Q: What part of the target does the binder cover?

A: It covers a patch of loops and neighbouring strand residues on a carbohydrate binding domain-containing protein from Ruegeria. This surface mixes hydrophobic side chains with polar ones and exposed backbone. Nothing here has been assayed: the structures and all effects on binding are a model's predictions.

Q: The target sequence is: MISLGLSITSLAARSRHGTASLNLVANGSFEAETTGWAPFSSTTLAIEAGRLRVIAGAAAIRVSQDVSALVQGQQYRLTADIDASASNGTVTARINNTVSTTGSLVVLSVEAGQSGTFEANFTARAEDDVLLFNNTRGLGDYWLDNIKIEPV

The starting design, an 89-residue minibinder, is: SLIAQIQQEFQQQMQQLEREYLAEAKELEQQLREAKARLQQNQQNPQKKKEIEEEIRRIRARMRANRQKYDKKAREIVQAYFQQMAAAQ

A model of the two together, with the target as the first chain:
């Protein structure tokens, strides 16, 4: 039997164009302020002009959300607006099984000084259940908006 | 189409779940902020400090429980979506 129809990538593209978000991320546009987003260690969070500012402290500059709805082996698209214009480091978006960069799947990498909308696919691994954004300690604040994880 | 119906049902379920989670999370985060402010006002009163620290622990436990409840529901919704999409193709 040959399965006819759209590929998983094609279906996700049509959903993104023709329907409201199929987004697994809660409060990814920060309409509920920082609700659901956890700062790491001495990182602090603020809302500035509808965006999340991730503010440097004495440790890694990191914020996370649990995304326990990811299904092992399924492909997803991560989209985020990331403003690294004040950063001297690479700002990354990662998927992991804890709030750590060790062993993480790096999905987005935004070079120091860049800003824009970034998008990449990833395949969820066993126990992947945390989305985190990270910059190296001391390398500056960054801003986030419109964060989405959508099935592909 | 059937595929569009499955996608719309998934969207509606996830949106409703998000609203429920965020409403309780926002209330608990407000309670935590208020308890932390009272803790600061009572740093020099060991009995009050202890009582407020216990309150904070209870609020944080409820925040974890709220997240766990909605994570479980979200996983169920996502798995149903993939099962329905597979059957429709």
């Amino acid at each position: 039997m040959i399965s006819l129809g759209l590929s998983i990538t094609s279906l996700a593209a049509r959903s993104r164009h023709g329907t409201a978000s199929l987004n697994l991320v809660a409060n990814g546009s920060f309409e509920a302020e920082t609700t659901g987003w956890a700062p790491f260690s001495s990182t602090t969070l603020a809302i500035e002009a509808g965006r999340l500012r991730v503010i440097a402290g004495a440790a890694a500059i990191r914020v996370s959300q649990d995304v326990s709805a990811l299904v092992q082996g399924q492909q997803y698209r991560l989209t985020a607006d990331i403003d690294a214009s004040a950063s001297n480091g690479t700002v990354t978006a990662r998927i992991n099984n804890t709030v750590s960069t060790t062993g993480s799947l790096v999905v987005l990498s935004v070079e120091a000084g860049q800003s824009g909308t970034f998008e990449a696919n990833f395949t969820a691994r066993a126990e992947d259940d945390v989305l985190l954004f990270n910059n190296t300690r001391g390398l500056g604040d960054y801003w986030l908006d419109n964060i989405k994880i959508e099935p592909v | 189409s059937l595929i569009a119906q499955i996608q719309q049902e998934f969207q509606q379920q996830m949106q409703q779940l998000e609203r429920e989670y965020l409403a309780e999370a926002k209330e608990l985060e407000q309670q935590l902020r208020e308890a932390k402010a009272r803790l600061q006002q009572n740093q020099q009163n060991p009995q009050k400090k202890k009582e407020i620290e216990e309150e904070i622990r209870r609020i944080r436990a409820r925040m974890r429980a709220n997240r766990q409840k909605y994570d479980k529901k979200a996983r169920e919704i996502v798995q149903a979506y993939f099962q329905q999409m597979a059957a429709a193709q």

How does the substitution E18Q, in the binder's first helix, fare?

A: Binder Glu18 rests against target Ala26 and hydrogen-bonds to the backbone of target Asn27. The mutant is predicted to bind more weakly. It has no reliable modelled pose, so contacts cannot explain the cost of trading the acid for an amide. The starting sequence remains the working design, the one on which each mutant is built and against which it is judged.

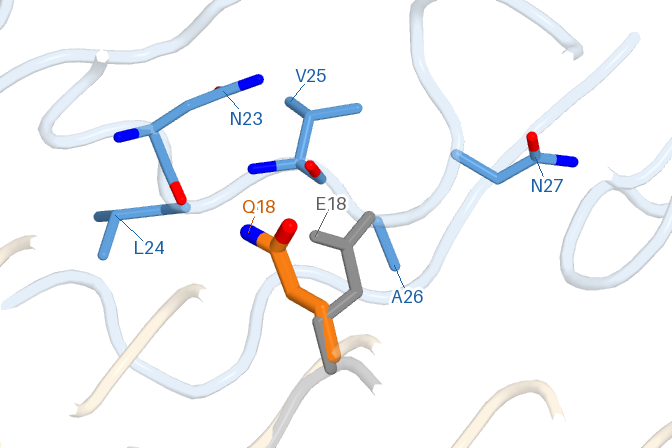
E18Q is shown near target Asn23, Ala26 and Asn27, with the old side chain gray, the new one orange and target residues blue. Here and below, any dashes link polar atoms that lie close in one sampled model; the text counts only contacts that most of the models share.

Q: What about Q7L, earlier in that helix?

A: Binder Gln7 makes a hydrogen bond to target Ser15. Leucine here comes out behind in the prediction and is dropped. The mutant's placement is uncertain, but a hydrocarbon side chain cannot form that bond, which may be the cost.

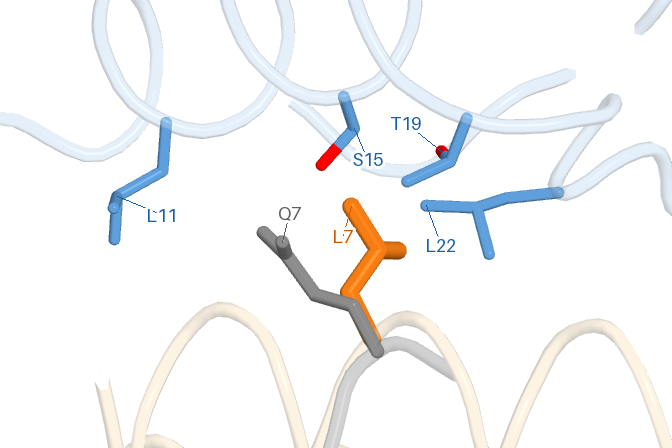
Q7L is shown with target Leu11, Ser15, Thr19 and Leu22.

Q: And F82I, in the second helix?

A: Binder Phe82 nestles among target Val71, Gln74, Tyr76 and Pro151. The substitution is predicted to impair binding, so phenylalanine stays. No dependable pose emerges. Isoleucine is also hydrophobic, but its smaller, branched side chain probably cannot span this group as a flat ring does.

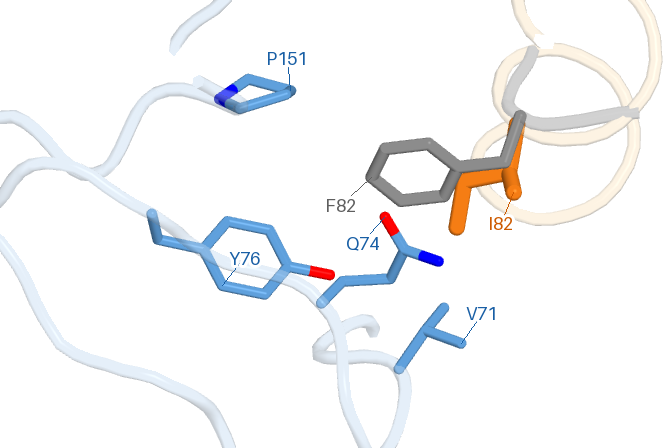
F82I appears among target Val71, Gln74, Tyr76 and Pro151.

Q: What does L22V do?

A: The binder's Leu22, in the first helix, lies against target Asn27 and Thr35. Valine is predicted to diminish binding and is set aside. Its contacts are unresolved, though being a carbon shorter may leave it unable to reach these loop residues well.

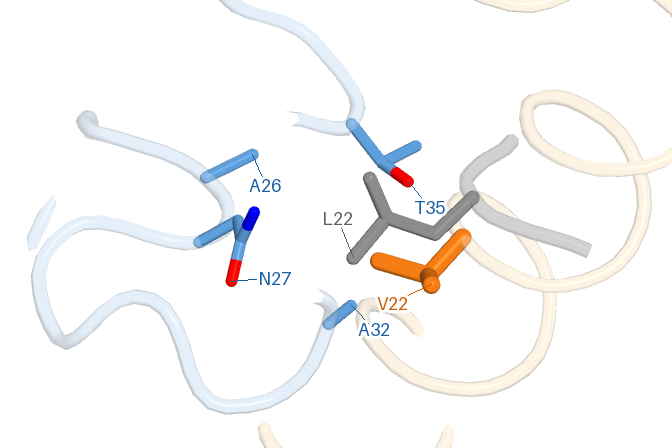
L22V is drawn beside target Ala26, Asn27, Ala32 and Thr35.

Q: How about R75F?

A: Binder Arg75, in the second helix, hydrogen-bonds to the backbone of target Leu70. This mutant is predicted to bind more weakly, and arginine is retained. The model cannot place it with confidence. Exposed backbone carbonyls suit a hydrogen-bond donor, so the ring's lack of one is a plausible cause.

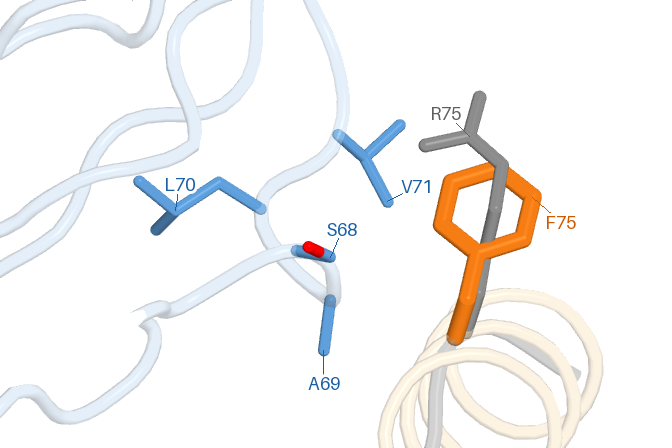
R75F is shown by target Ser68, Ala69, Leu70 and Val71.

Q: What happens with E18D and R67Q together?

A: Binder Glu18 contacts target Ala26 and the Asn27 backbone, while binder Arg67, in the second helix, leans on target Asp66 and bonds to its backbone. The pair comes out behind in the prediction, and neither is kept. With no trustworthy pose, the cause could be the shorter acid, the lost positive charge or both.

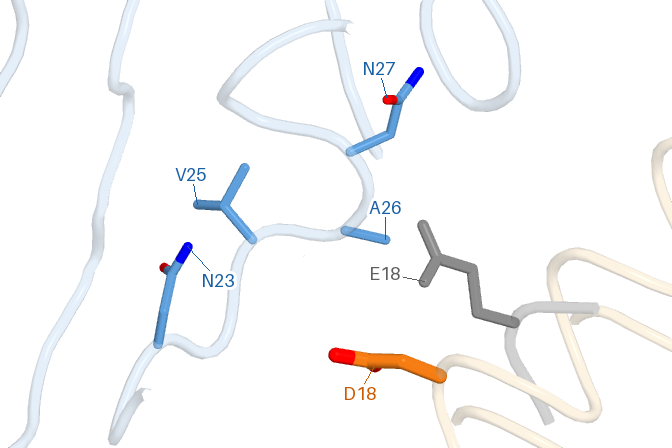
E18D is shown with target Asn23, Val25, Ala26 and Asn27.

Q: What does L22I give?

A: It replaces the binder leucine that touches target Asn27 and Thr35. Predicted binding is about the same, so the working design keeps leucine. Isoleucine meets target Ala32 and Thr35, and binder Tyr21 picks up target Gly36. A side chain of equal size seems to exchange one set of contacts for a comparable one.

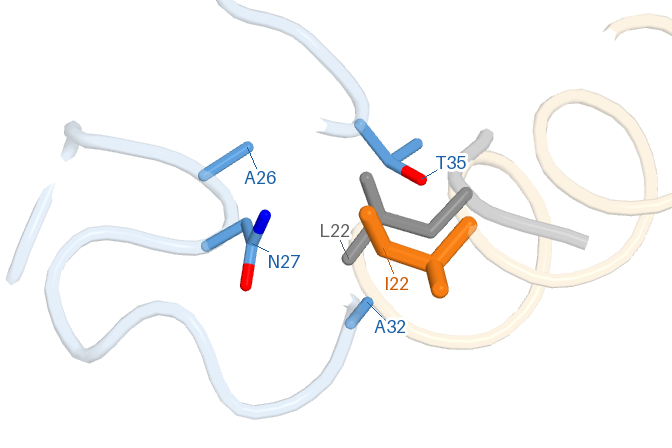
L22I appears beside target Ala26, Asn27, Ala32 and Thr35.

Q: And L22F?

A: The starting point is again binder Leu22 against target Asn27 and Thr35. Phenylalanine is predicted to impair binding and is not adopted. Its pose is unclear, but taken with valine and isoleucine, the result suggests a site suited to a medium-sized aliphatic side chain.

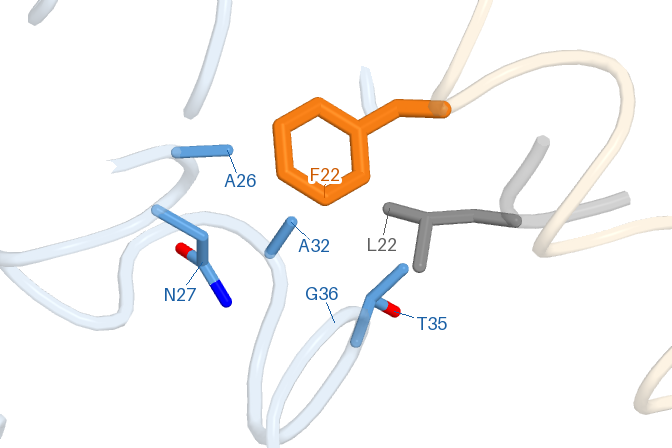
L22F is drawn with target Ala26, Asn27, Ala32, Thr35 and Gly36.

Q: What is the effect of D71G, in the second helix?

A: Binder Asp71 touches and hydrogen-bonds to target Ser68, and it sits close to another negative charge, target Asp66. The mutant is predicted to bind far more tightly and becomes the working design. Glycine only grazes Ser68, while binder Arg67 swaps its packing and backbone bond with Asp66 for a salt bridge. Removing the repulsion probably outweighs both the lost hydrogen bond and glycine's usual cost to a helix.

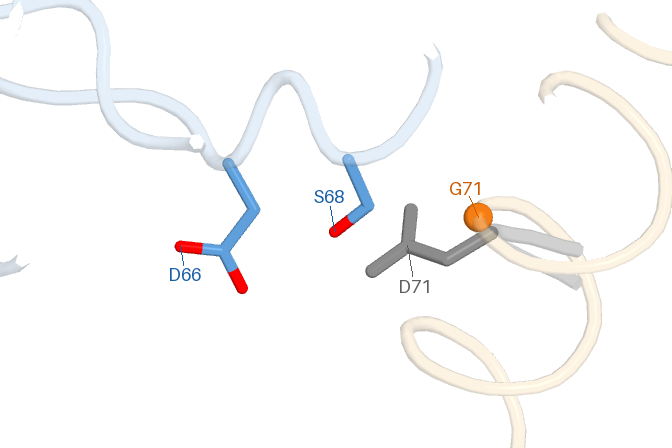
D71G is shown with target Asp66 and Ser68.

Q: How do K26Q and R75Y fare as a pair?

A: Binder Lys26, in the first helix, just brushes target Thr35. Binder Arg75 now bonds to the backbone of target Ser68 and Leu70 and rests on Ala69. The mutant comes out far behind in the prediction and is discarded. It lacks a credible pose. Losing arginine's bonds is the likelier cause, given R75F, but the two substitutions are not separated.

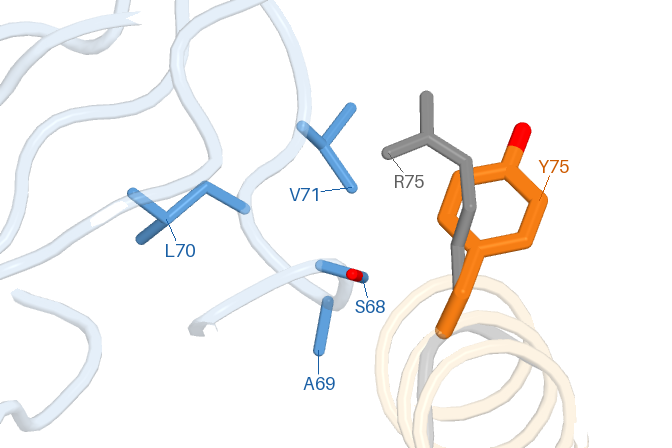
R75Y appears by target Ser68, Ala69, Leu70 and Val71.

Q: What about Q7K with F10V, both in the first helix?

A: In the working design, binder Gln7 lies against target Leu22, and binder Phe10 against target Leu22, Leu24 and Pro151. Together the substitutions are predicted to boost binding, and both are carried forward. The binder shifts, with Lys7 skimming target Ala20 and Val10 holding on to target Leu22, which binder Met14 and Tyr81 now also contact. The smaller valine may let the helices settle around that leucine, though neither substitution can be credited alone.

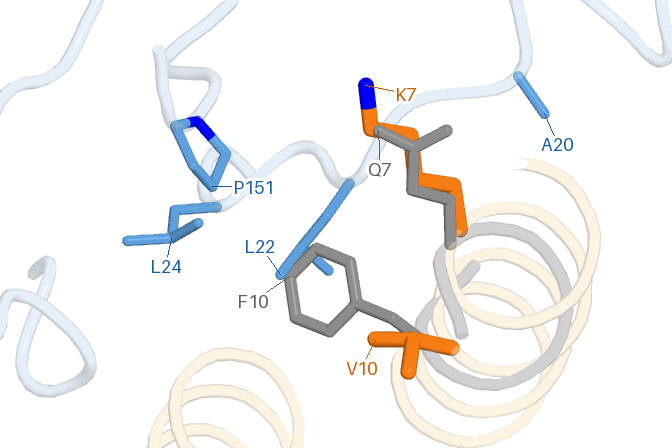
F10V and Q7K are shown with target Ala20, Leu22, Leu24 and Pro151.

Q: And R75F combined with F82Y?

A: Binder Arg75 bonds to the backbone of target Ser68 and Leu70, and binder Phe82 sits among target Val71, Gln74, Tyr76 and Pro151. This mutant is predicted to bind far more weakly, so both old residues stay. No reliable pose is available. R75F alone is unfavorable in the starting design and could account for the drop, leaving the effect of tyrosine's hydroxyl unknown.

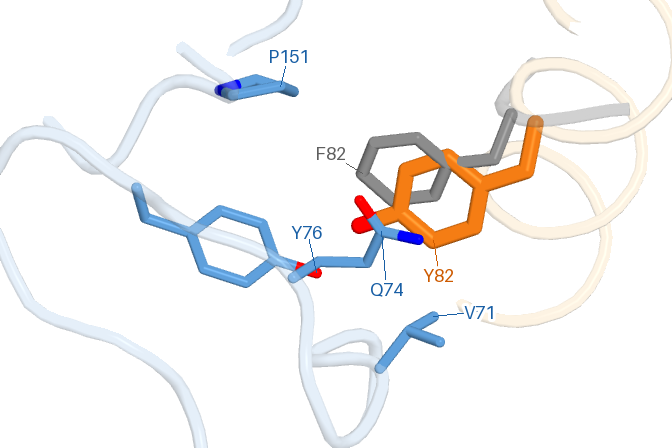
F82Y is drawn among target Val71, Gln74, Tyr76 and Pro151.

Q: What does Y81L do?

A: Binder Tyr81, in the second helix, spans target Leu22 and Pro151. Leucine is predicted to diminish binding greatly and is rejected. It makes only faint contact with target Leu22, and the pose moves: binder Val78 loses target Leu24, and binder Phe82 loses target Tyr76. The tyrosine ring therefore seems to position its neighbours as well as making contacts of its own.

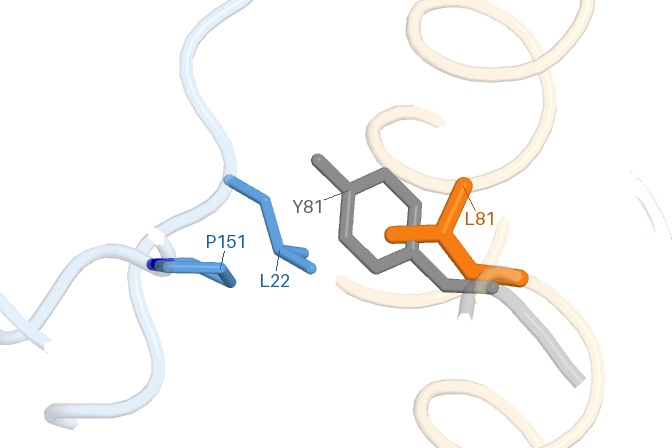
Y81L is shown beside target Leu22 and Pro151.

Q: How about A80N, next door?

A: Binder Ala80 has no consistent contact with the target. The mutant comes out level in the prediction, and alanine stays. Asparagine finds no lasting partner either, presumably because this position faces away from the interface.

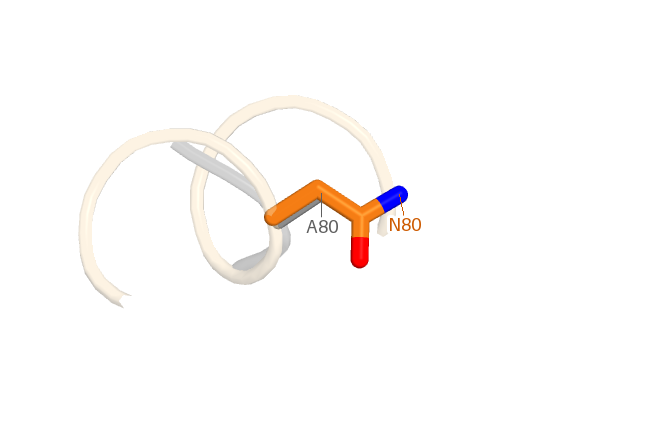
A80N is shown with no target residue near enough to draw.

Q: What happens with Q8Y?

A: Binder Gln8, in the first helix, lightly touches target His17 and Ala20. Tyrosine is predicted to leave binding about unchanged and is not taken up. Its ring does settle against His17, but this contact at the rim apparently adds little.

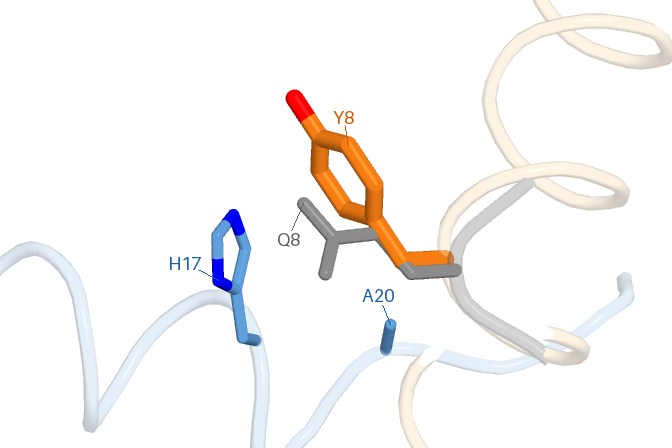
Q8Y appears with target His17 and Ala20.

Q: And Q11N with R67K?

A: Binder Gln11, in the first helix, lies on target Ala20 and Ser21 and bonds to the Ser21 backbone. Binder Arg67 by now scarcely reaches target Asp66. The mutant is predicted to bind about as tightly, so the working design stands. Asn11 bonds to the backbone of target Thr19 and still touches Ser21, while Lys67 rests against Asp66 and forms a salt bridge. The substitutions may each be neutral, or they may offset one another.

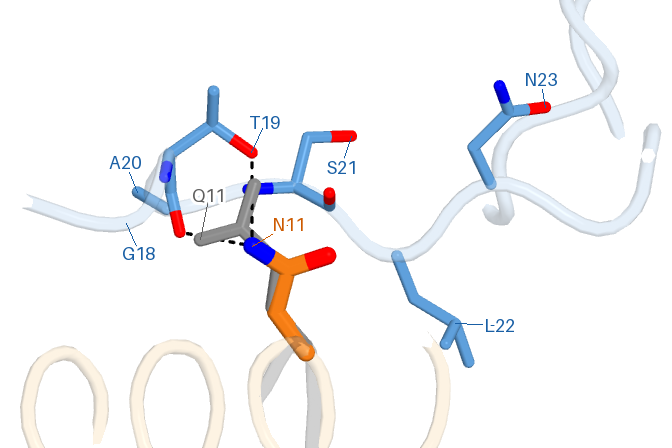
Q11N is drawn along the target stretch from Gly18 to Asn23.

Q: What does E18Q do in the present working design?

A: Binder Glu18 still rests on target Ala26 and bonds to the Asn27 backbone. Here the substitution is predicted to improve binding, and it is kept. Gln18 stays on Ala26 but bonds to the backbone of target Asn23, and binder Leu22 gains contact with Ala26. An amide can donate a hydrogen bond, which a carboxylate cannot. Since the same substitution is unfavorable in the starting design, its benefit probably depends on the intervening substitutions and the shifted pose.

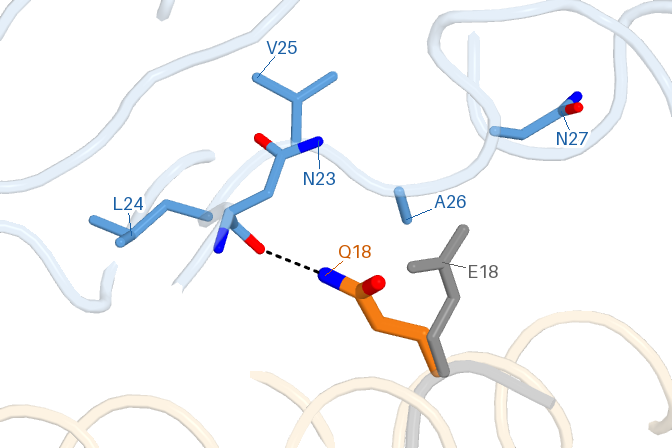
E18Q is shown along the target stretch from Asn23 to Asn27.

Q: Which design is best overall?

A: The one carrying Q7K, F10V, E18Q and D71G is predicted to bind far more tightly than the start, with a confidently modelled interface. Its sequence is: SLIAQIKQEVQQQMQQLQREYLAEAKELEQQLREAKARLQQNQQNPQKKKEIEEEIRRIRARMRANRQKYGKKAREIVQAYFQQMAAAQ

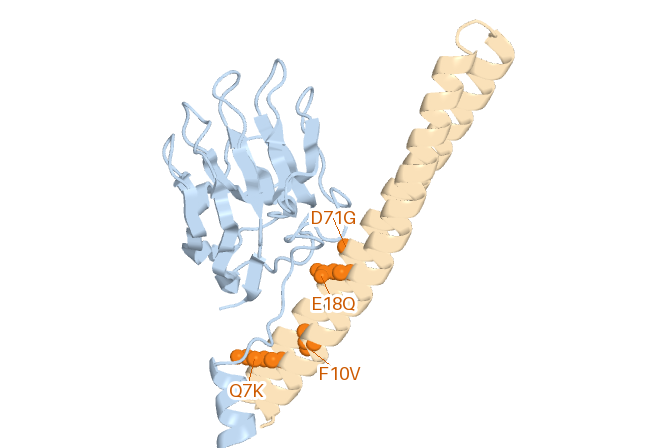
The final complex is shown with the target pale blue, the binder pale orange and the side chains that differ from the start as orange spheres.

Q: What does this target want from a binder?

A: On the binder's second helix, the predictions favor aromatic rings at two positions: Tyr81 across target Leu22 and Pro151, and Phe82 among target Val71, Gln74, Tyr76 and Pro151. Binder Val78 adds hydrophobic contact with target Leu24 and Ala69, and binder Arg75 supplies a long hydrogen-bond donor for the backbone of target Ser68 and Leu70.

On the first helix, they favor hydrophobic Val10 and Met14 around target Leu22, with the valine tested only alongside binder Lys7. Binder Gln11 and Gln18 offer amides to the backbone of target Ser21 and Asn23, although Gln18 is favored only with the other retained substitutions in place. Binder position 22 suits leucine or isoleucine, flanked by Tyr21 on target Ala26 and Glu29 on target Thr35.

The predictions argue against an acid at binder position 71, close to target Asp66. They also disfavor an aromatic ring at binder position 75, leucine at 81, isoleucine at 82, and valine or phenylalanine at 22.